# Reading a nanobody interface on beta-phosphoglucomutase

The target was beta-phosphoglucomutase from Bacilli: MTTLIKGFVFDLDGVITDTARFHYQAWKKVAHDELGIDINPAVNEKLKGVSRMDSLNVILKFGGKENAYTDTEKREFATEKNDLYKSLIKQMTPADILPGISNFLQAITKAGYPMSLASASRNAPFIIERLELGEYFAAIVDPATLSKGKPDPEIFEKAADLIHSPYADTVGLEDAVAGIEGIQRAGMFAVGVGKPEVLGKADILFPDTAHLDLAKIEAAFAEKRK

The starting binder was a nanobody of 121 residues: QVQLQESGGGLVQAGGSLRLSCAASGRFSSIGSMGWYRQAPGKERELVATIMALGVAIYADSVRGRFTIARDNAKNTVYLQMNSLNPEDTAVYYCNAYALPVGSYVMKEYWGQGTQVTVSS

The two are predicted to dock like this:
Amino acid sequence: MTTLIKGFVFDLDGVITDTARFHYQAWKKVAHDELGIDINPAVNEKLKGVSRMDSLNVILKFGGKENAYTDTEKREFATEKNDLYKSLIKQMTPADILPGISNFLQAITKAGYPMSLASASRNAPFIIERLELGEYFAAIVDPATLSKGKPDPEIFEKAADLIHSPYADTVGLEDAVAGIEGIQRAGMFAVGVGKPEVLGKADILFPDTAHLDLAKIEAAFAEKRK
Amino acid sequence: QVQLQESGGGLVQAGGSLRLSCAASGRFSSIGSMGWYRQAPGKERELVATIMALGVAIYADSVRGRFTIARDNAKNTVYLQMNSLNPEDTAVYYCNAYALPVGSYVMKEYWGQGTQVTVSS
């Protein structure tokens, strides 16, 4: 029964590229230039997955300036960071594609599988164009159509719909627990990129993007369907 | 900002062939998938075929083996070669594409005005 995989849906961050570097660069510059605070990679680890305003408060606490600014001034700094982030992503090139991803997308295309992107980021289409990967994807989920966030399956279901892939015949790729859960709740096959103690619920796991292997995914998918 | 123009419809006898084309024009930075849907009287619009920029194609089961979709990226044009036509293929055929308009961060779905295909028995 015969045709196995009908399509692939991808998360953007942690799979195709890593925008955390650009967020760090933006915070580092704003913190230095506007706040007099020199953040480092250890501080940056505390910013990952944190809102823009909460990230600013972490930075201010680190620099001993937690009470130095009004709420209005804080919003202005957060806006400056966001504007800088948007300018930094304009400078993205194919060098920002995560290791092995170019070859992996080529393998999927050569095998005849359609692909779409399951990103809630309003910047996702722009980032994909900067990476010169636009030709691989049928479309990208429109964030305005989403009512719920991961771990809700909605984003993955909409991504599969863009490529007319039945959910049970769809492979989803993610690097986060909430994303893996969303893929599986959609009834899809979940490929995880990361540590087994974190993403062990995934149907197949790779330690990083450089190890992604289409033949192994196809084999694991076929075995699960039995 | 993006316009899709179909051509090539018409009347054909059962067993015959037609070739549809659709050209995208306007101000866009990229086009994702391009394809065809059809709507017969009293029926819902349904997928016929769609094709990615790099040539990966998806076909509805009802047309697989009879219809071939192809794309010329230099002309931003998609083609549907329809062979072995039967009366059940009679419908309005709509061009469809996803495109990123210039100055936009959101890919949008676009539709042509439709072209009638009529297959007589």

Numbering runs sequentially along each chain, with no antibody scheme applied. All structures here were modeled, and every statement about binding is a prediction drawn from them, not a measurement.

The site combined helices and loops. The binder's CDR2 lay across target T109, G112 to P114, E135 and Y136, while CDR1 met the backbone of target A138. CDR3 reached target N123, P125, F126, A139 and I140, and framework residues Y37 and L47 met target H164. Each mutant was compared with the parent sequence, meaning the best design up to that point. All substitutions were in the binder.

## 1. M52Q/Y105W

M52 in CDR2 rested against target A138, and Y105 in CDR3 against target N123 and F126. The mutant was predicted to diminish binding.

Q52 added target P114 and hydrogen bonds to the backbone of M115 and Y136, while W105 extended to target K86 and I89. Binder M107 lost target I140. Burying a polar amide may have cost more than its bonds repaid, but the contacts offered no clear explanation.

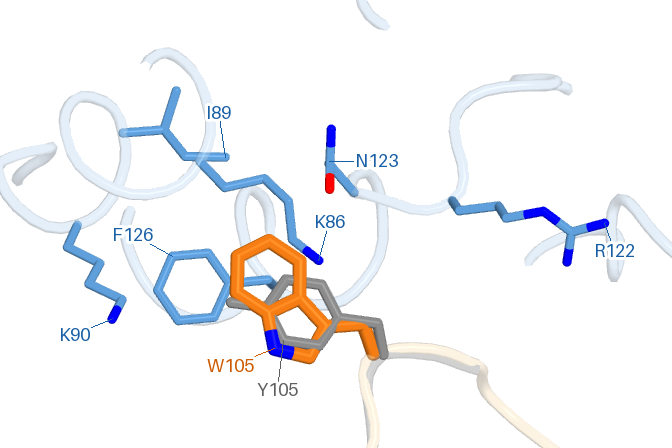
Y105W beside target K86, I89, N123 and F126, with the old side chain gray, the new one orange and target residues blue. In every panel, a dashed line is a polar contact in that particular model; the discussion ignores those that don't recur across predictions.

## 2. V56I/Y98H

V56 in CDR2 sat against target T109, G112, Y113 and P114, and Y98 in CDR3 touched target A139 and L162. The pair was computed to be strongly unfavorable.

The pose shifted. H98 kept its partners, but I56 lost Y113 and P114, and CDR3 let go of target I140 and D142. Even one added carbon may crowd position 56, although the smaller, more polar histidine could also have been responsible.

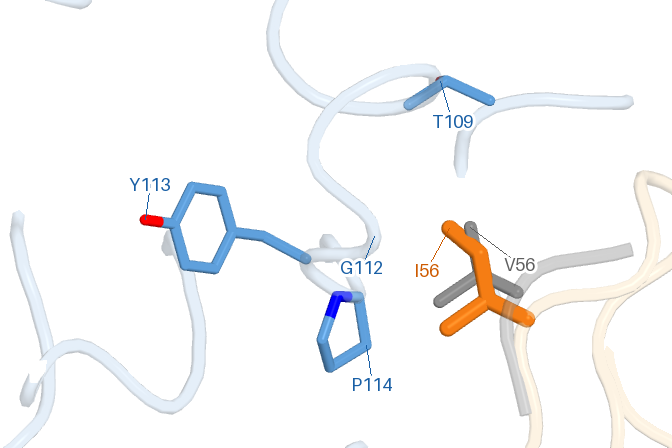
V56I beside target T109, G112, Y113 and P114.

## 3. M52T/V106K

M52 touched target A138, and V106 in CDR3 touched target D142. These substitutions were expected to reduce affinity sharply.

The model could not place the binder reliably. Lysine near an aspartate looks attractive on paper, but any benefit may have been outweighed by replacing a flexible, nonpolar methionine with a short, polar threonine.

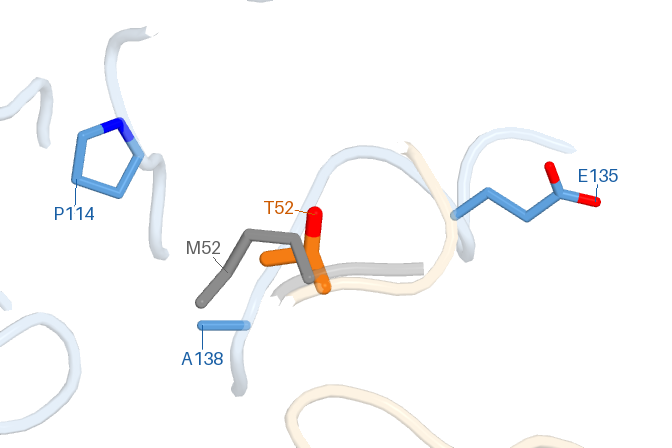
M52T laid onto the parent pose, near target P114, E135 and A138.

## 4. G32K/V56F

G32 in CDR1 only grazed target F137 and A138, while V56 lay on target T109 and G112 to P114. A large loss of binding was predicted.

No convincing complex emerged. Both substitutions added bulk, and lysine also removed glycine's backbone freedom, so either could have disturbed the fit.

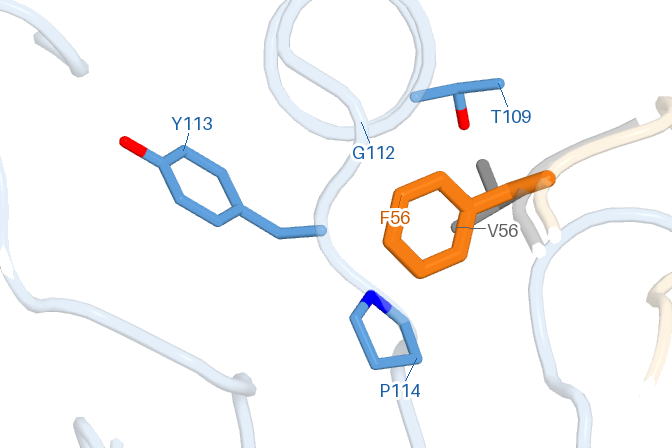
V56F with target T109, G112, Y113 and P114.

## 5. I58N/Y105W

I58 in CDR2 contacted target P114, I163 and H164, and Y105 contacted target N123 and F126. The change was computed to be very unfavorable.

The binder's placement became uncertain. W105 had been compatible with a defined pose in mutant 1, so suspicion fell on asparagine, a poor chemical match for proline and isoleucine side chains.

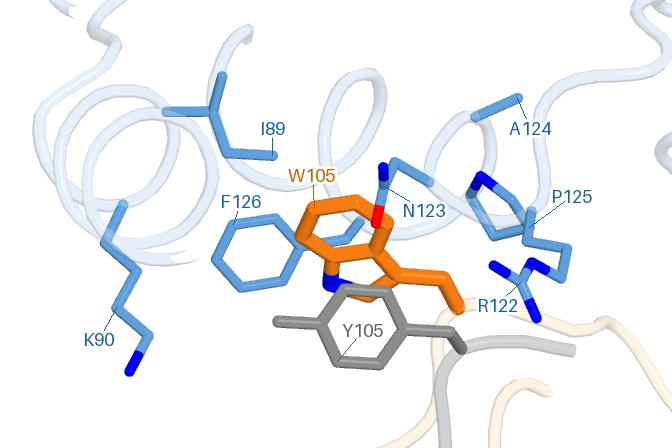
Y105W superimposed on the parent pose, near target I89, N123, P125 and F126.

## 6. V56Y/L100M

V56 occupied the patch around target G112 and P114, and L100 in CDR3 leaned on target P125. Affinity was expected to fall steeply.

There was no dependable pose to inspect. Methionine is a mild replacement for leucine, making the large ring at 56 the likelier problem, though it was not tested alone.

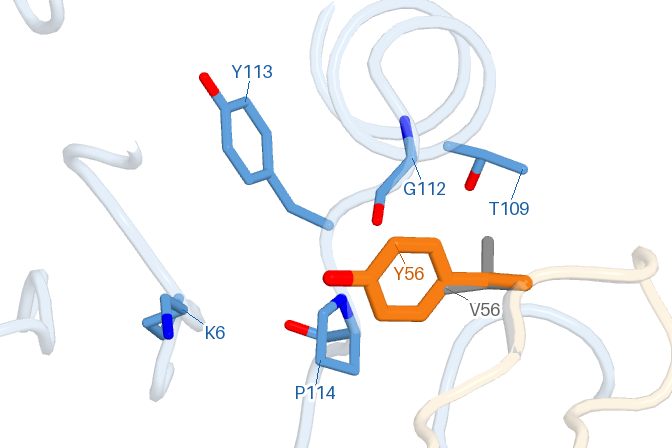
V56Y laid onto the parent pose, by target T109, G112, Y113 and P114.

## 7. L54I/Y98R

L54 in CDR2 nestled against target T109, E135 and Y136, and Y98 against target A139 and L162. Together the substitutions were predicted to diminish binding.

The binder moved to a different surface. I54 touched target E197 and V198, with a backbone hydrogen bond to E197. R98 lay against target G200 and K201, bonded to the K201 backbone and formed a salt bridge with D203. Arginine probably suited this acidic partner better than the original nonpolar ones, without making up for the abandoned site.

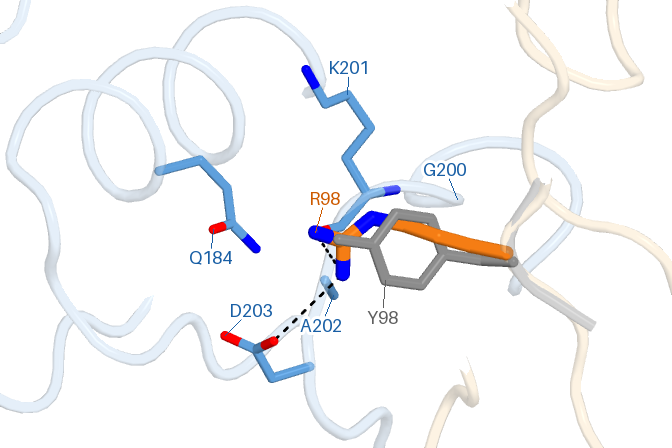
Y98R near target G200, K201 and D203, with the old binder laid onto the new pose.

## 8. S33E/V56I

S33 in CDR1 touched target A138, and their backbones shared a hydrogen bond. V56 covered target T109 and G112 to P114. This mutant was computed to be highly unfavorable.

No trustworthy arrangement was found. Glutamate may have buried an unpaired charge beside A138, and I56 had already appeared in one poor mutant.

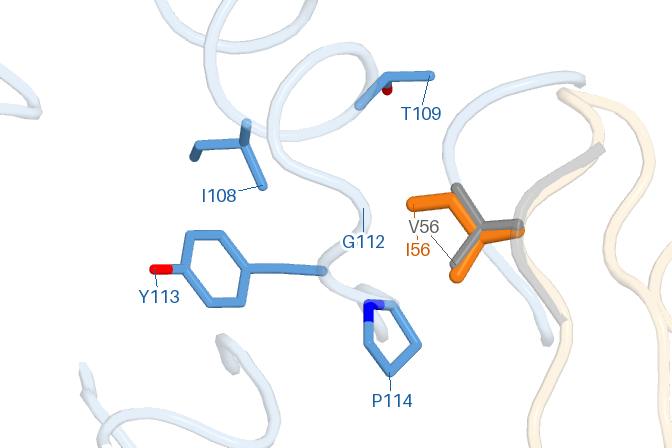
V56I placed on the parent pose, among target T109, G112, Y113 and P114.

## 9. L54N/M107Y

L54 met target T109, E135 and Y136, while M107 in CDR3 lay across target P125, A139 and I140. Binding was predicted to diminish greatly.

The model settled on no clear pose. Asparagine gave up leucine's nonpolar surface, and a rigid tyrosine may not follow contours that methionine can bend around.

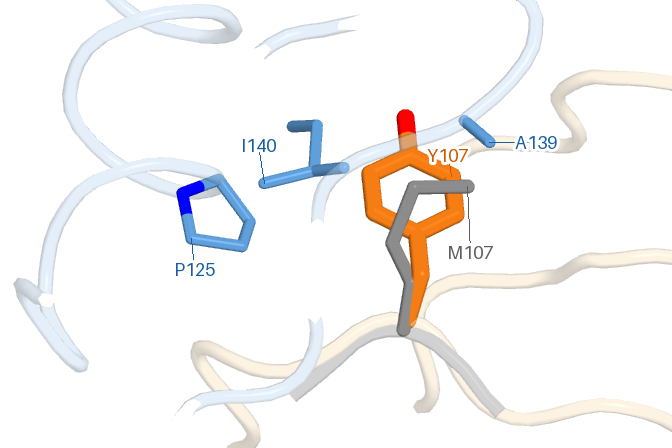
M107Y with target P125, A139 and I140.

## 10. T50Y/L100G

T50 in CDR2 just brushed target H164, and L100 touched target P125. The pair was expected to reduce affinity substantially.

The complex was too uncertain to interpret. Tyrosine might have crowded the area around H164, while glycine removed a side chain and could have loosened CDR3.

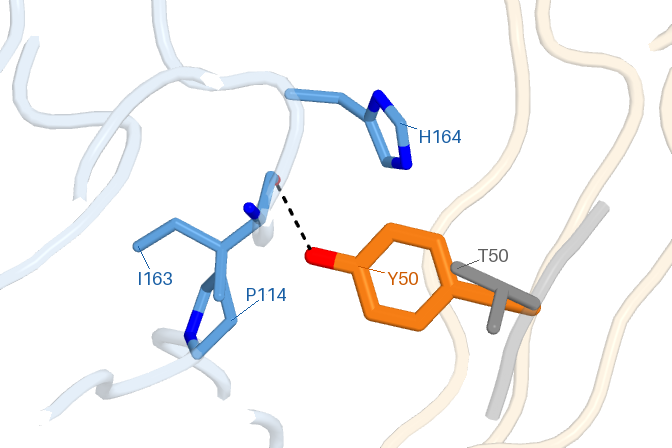
T50Y near target P114, I163 and H164.

## 11. S30D/L54R

S30 in CDR1 had no consistent target partner, whereas L54 contacted target T109, E135 and Y136. The result was computed to be strongly unfavorable.

Again the binder lacked a credible placement. Arginine could in principle pair with E135, but leucine's compact nonpolar shape may matter more there. The new charge at 30 was another possible cause.

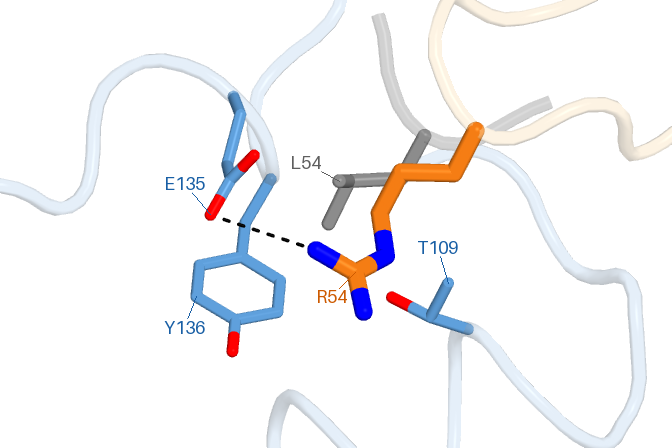
L54R beside target T109, E135 and Y136.

## 12. L100Y/Y105N

In CDR3, L100 rested on target P125, and Y105 on target N123 and F126. Binding was predicted to stay about the same, and the parent sequence was retained.

Y100 kept the proline contact, and N105 traded ring packing for a hydrogen bond to the backbone of target R122. Binder M107 lost target P125 and I140. Gains and losses may have balanced, suggesting that a ring at 105 was not indispensable.

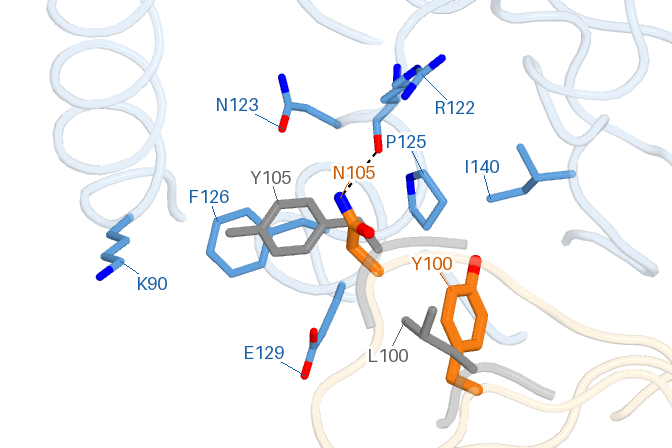
Y105N and L100Y with target R122, N123, P125 and F126.

## 13. S30W/S33W

In CDR1, S30 made no lasting contact, while S33 touched target A138 and hydrogen-bonded to it through the backbone. This mutant was predicted to boost binding greatly, and it became the parent sequence.

W30 reached target I128, G134 and I140. W33 kept the A138 interactions, spread onto target P114, I163 and H164, and bonded to the L162 backbone. Nearby, binder M52 gained target Y136, but binder Y37 lost its bond to H164, A53 lost target E135 and I58 lost P114. Covering more nonpolar surface probably drove the gain, though this mutant could not separate the two tryptophans.

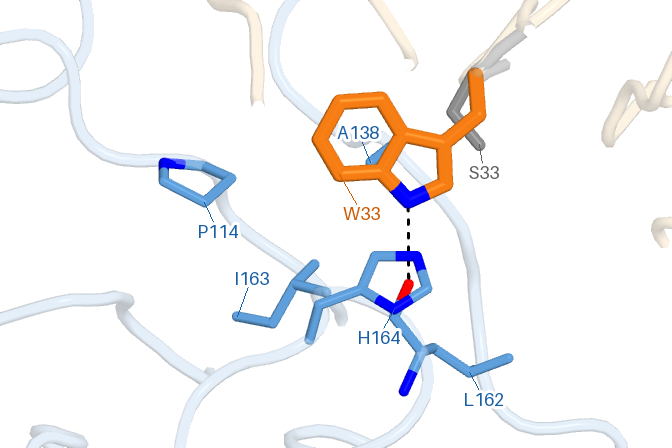
S33W with target P114, A138, L162, I163 and H164.

## 14. L54Y/Y105R

L54 lay against target T109, E135 and Y136, and Y105 against target N123 and F126. Relative to the new parent sequence, affinity was expected to drop markedly.

Y54 kept its partners and bonded to the backbone of target Y113. R105 hydrogen-bonded to N123 and still touched F126. However, binder W33 lost target P114, I163 and H164, so the larger side chains may have made their bonds at the expense of neighboring packing.

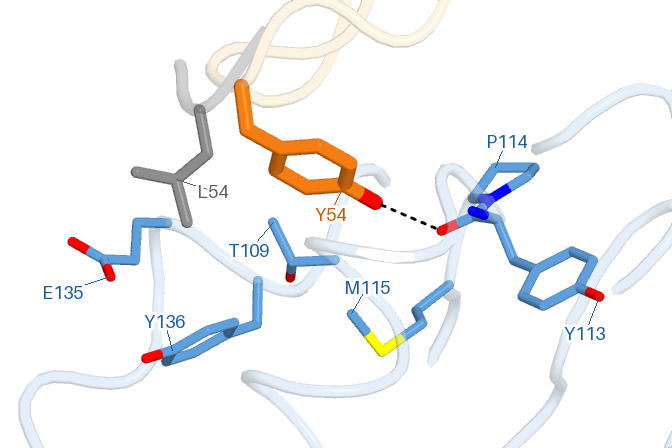
L54Y among target T109, Y113, E135 and Y136.

## 15. W33S/V106E

W33 spanned target P114, A138 and L162 to H164, and V106 touched target D142. The mutant was computed to be favorable and was carried forward as the parent sequence.

The restored S33 kept the backbone bond to A138. E106 lay against target R122, a plausible charge match, although no salt bridge was modeled. Binder W30 gained a bond to the backbone of target P125, and Y37 regained its bond to H164 and packed against it. Binder S29 lost a bond to target E129, and M52 lost target Y136 and F137.

W33 was evidently dispensable here, pointing to W30 as the likelier source of the earlier gain. The present improvement could have come from either substitution.

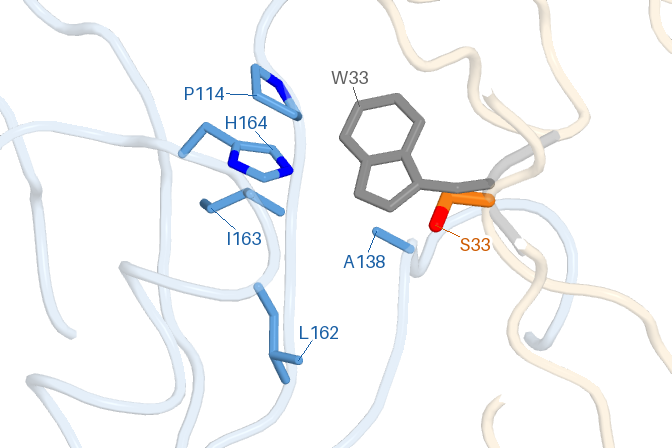
W33S with target P114, A138, L162, I163 and H164.

## 16. L100V/Y105D

In this parent sequence, L100 touched target P125 and E129. Y105 lay against target K86, I89, N123 and F126 and bonded to the K86 backbone. The substitutions were predicted to diminish binding severely.

Neither new residue held a stable contact. Valine was probably too short to reach, and aspartate offered little to I89 and F126. Unlike mutant 12, this one had no larger side chain at 100 to offset a smaller one at 105.

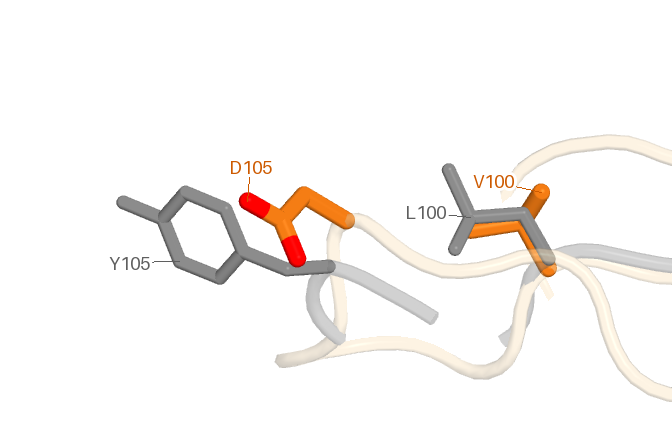
Y105D and L100V, with the old binder laid onto the new pose and no target residue close enough to draw.

## 17. V56Y/I58V

V56 contacted target T109 and G112 to P114, and I58 contacted target P114, I163 and H164. The pair was expected to reduce affinity.

Y56 retained only G112 and P114, and V58 only H164. Binder M52 picked up I163, but Y37 no longer packed against H164. The ring seemed too large to settle where valine had, while the shortened residue at 58 fell short of its nonpolar partners.

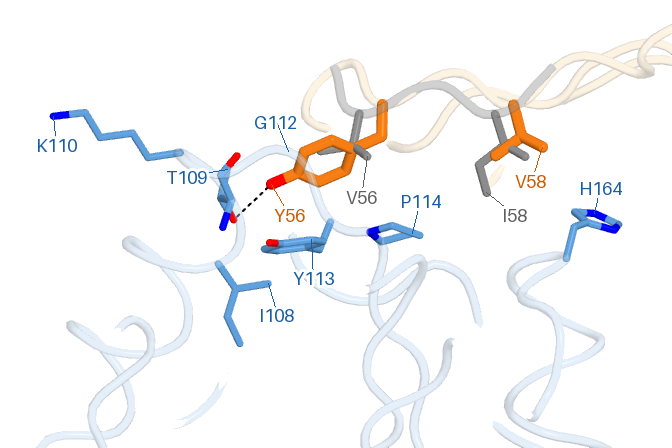
V56Y and I58V beside target T109, G112, Y113, P114 and H164.

## What this target wants

The best design was mutant 15, which differed from the start only by S30W/V106E: QVQLQESGGGLVQAGGSLRLSCAASGRFSWIGSMGWYRQAPGKERELVATIMALGVAIYADSVRGRFTIARDNAKNTVYLQMNSLNPEDTAVYYCNAYALPVGSYEMKEYWGQGTQVTVSS

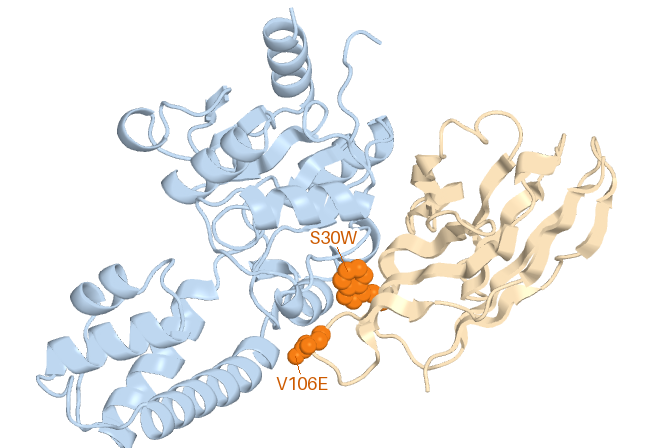
The final complex, with the target pale blue, the binder pale orange and side chains that differ from the start as orange spheres.

Its interface was modeled confidently, and it was predicted to bind far better than the start. Because substitutions came in pairs, the preferences for individual positions remain inferences.

The predictions favor tryptophan at binder position 30, covering target I128, E129, G134 and I140 and bonding to the P125 backbone. Serine suffices at 33, where the A138 bond uses the backbone, and it appears to leave framework Y37 free to engage target H164.

In CDR2, they favor the original nonpolar set of M52, L54, V56 and I58, spread over target T109, P114, Y136, A138 and I163. In CDR3, they favor Y98 against target A139 and L162, flexible M107 across target P125, A139 and I140, and glutamate at 106 near target R122. Positions 100 and 105 allow some exchange, but L100 on target P125 and Y105 on target I89 and F126 remain the preferred pair.

The predictions argue against enlarging V56, putting polar or charged side chains on the CDR2 patch, and shortening 100 and 105 together. They also give little reason to chase a new hydrogen bond or salt bridge when it costs existing packing.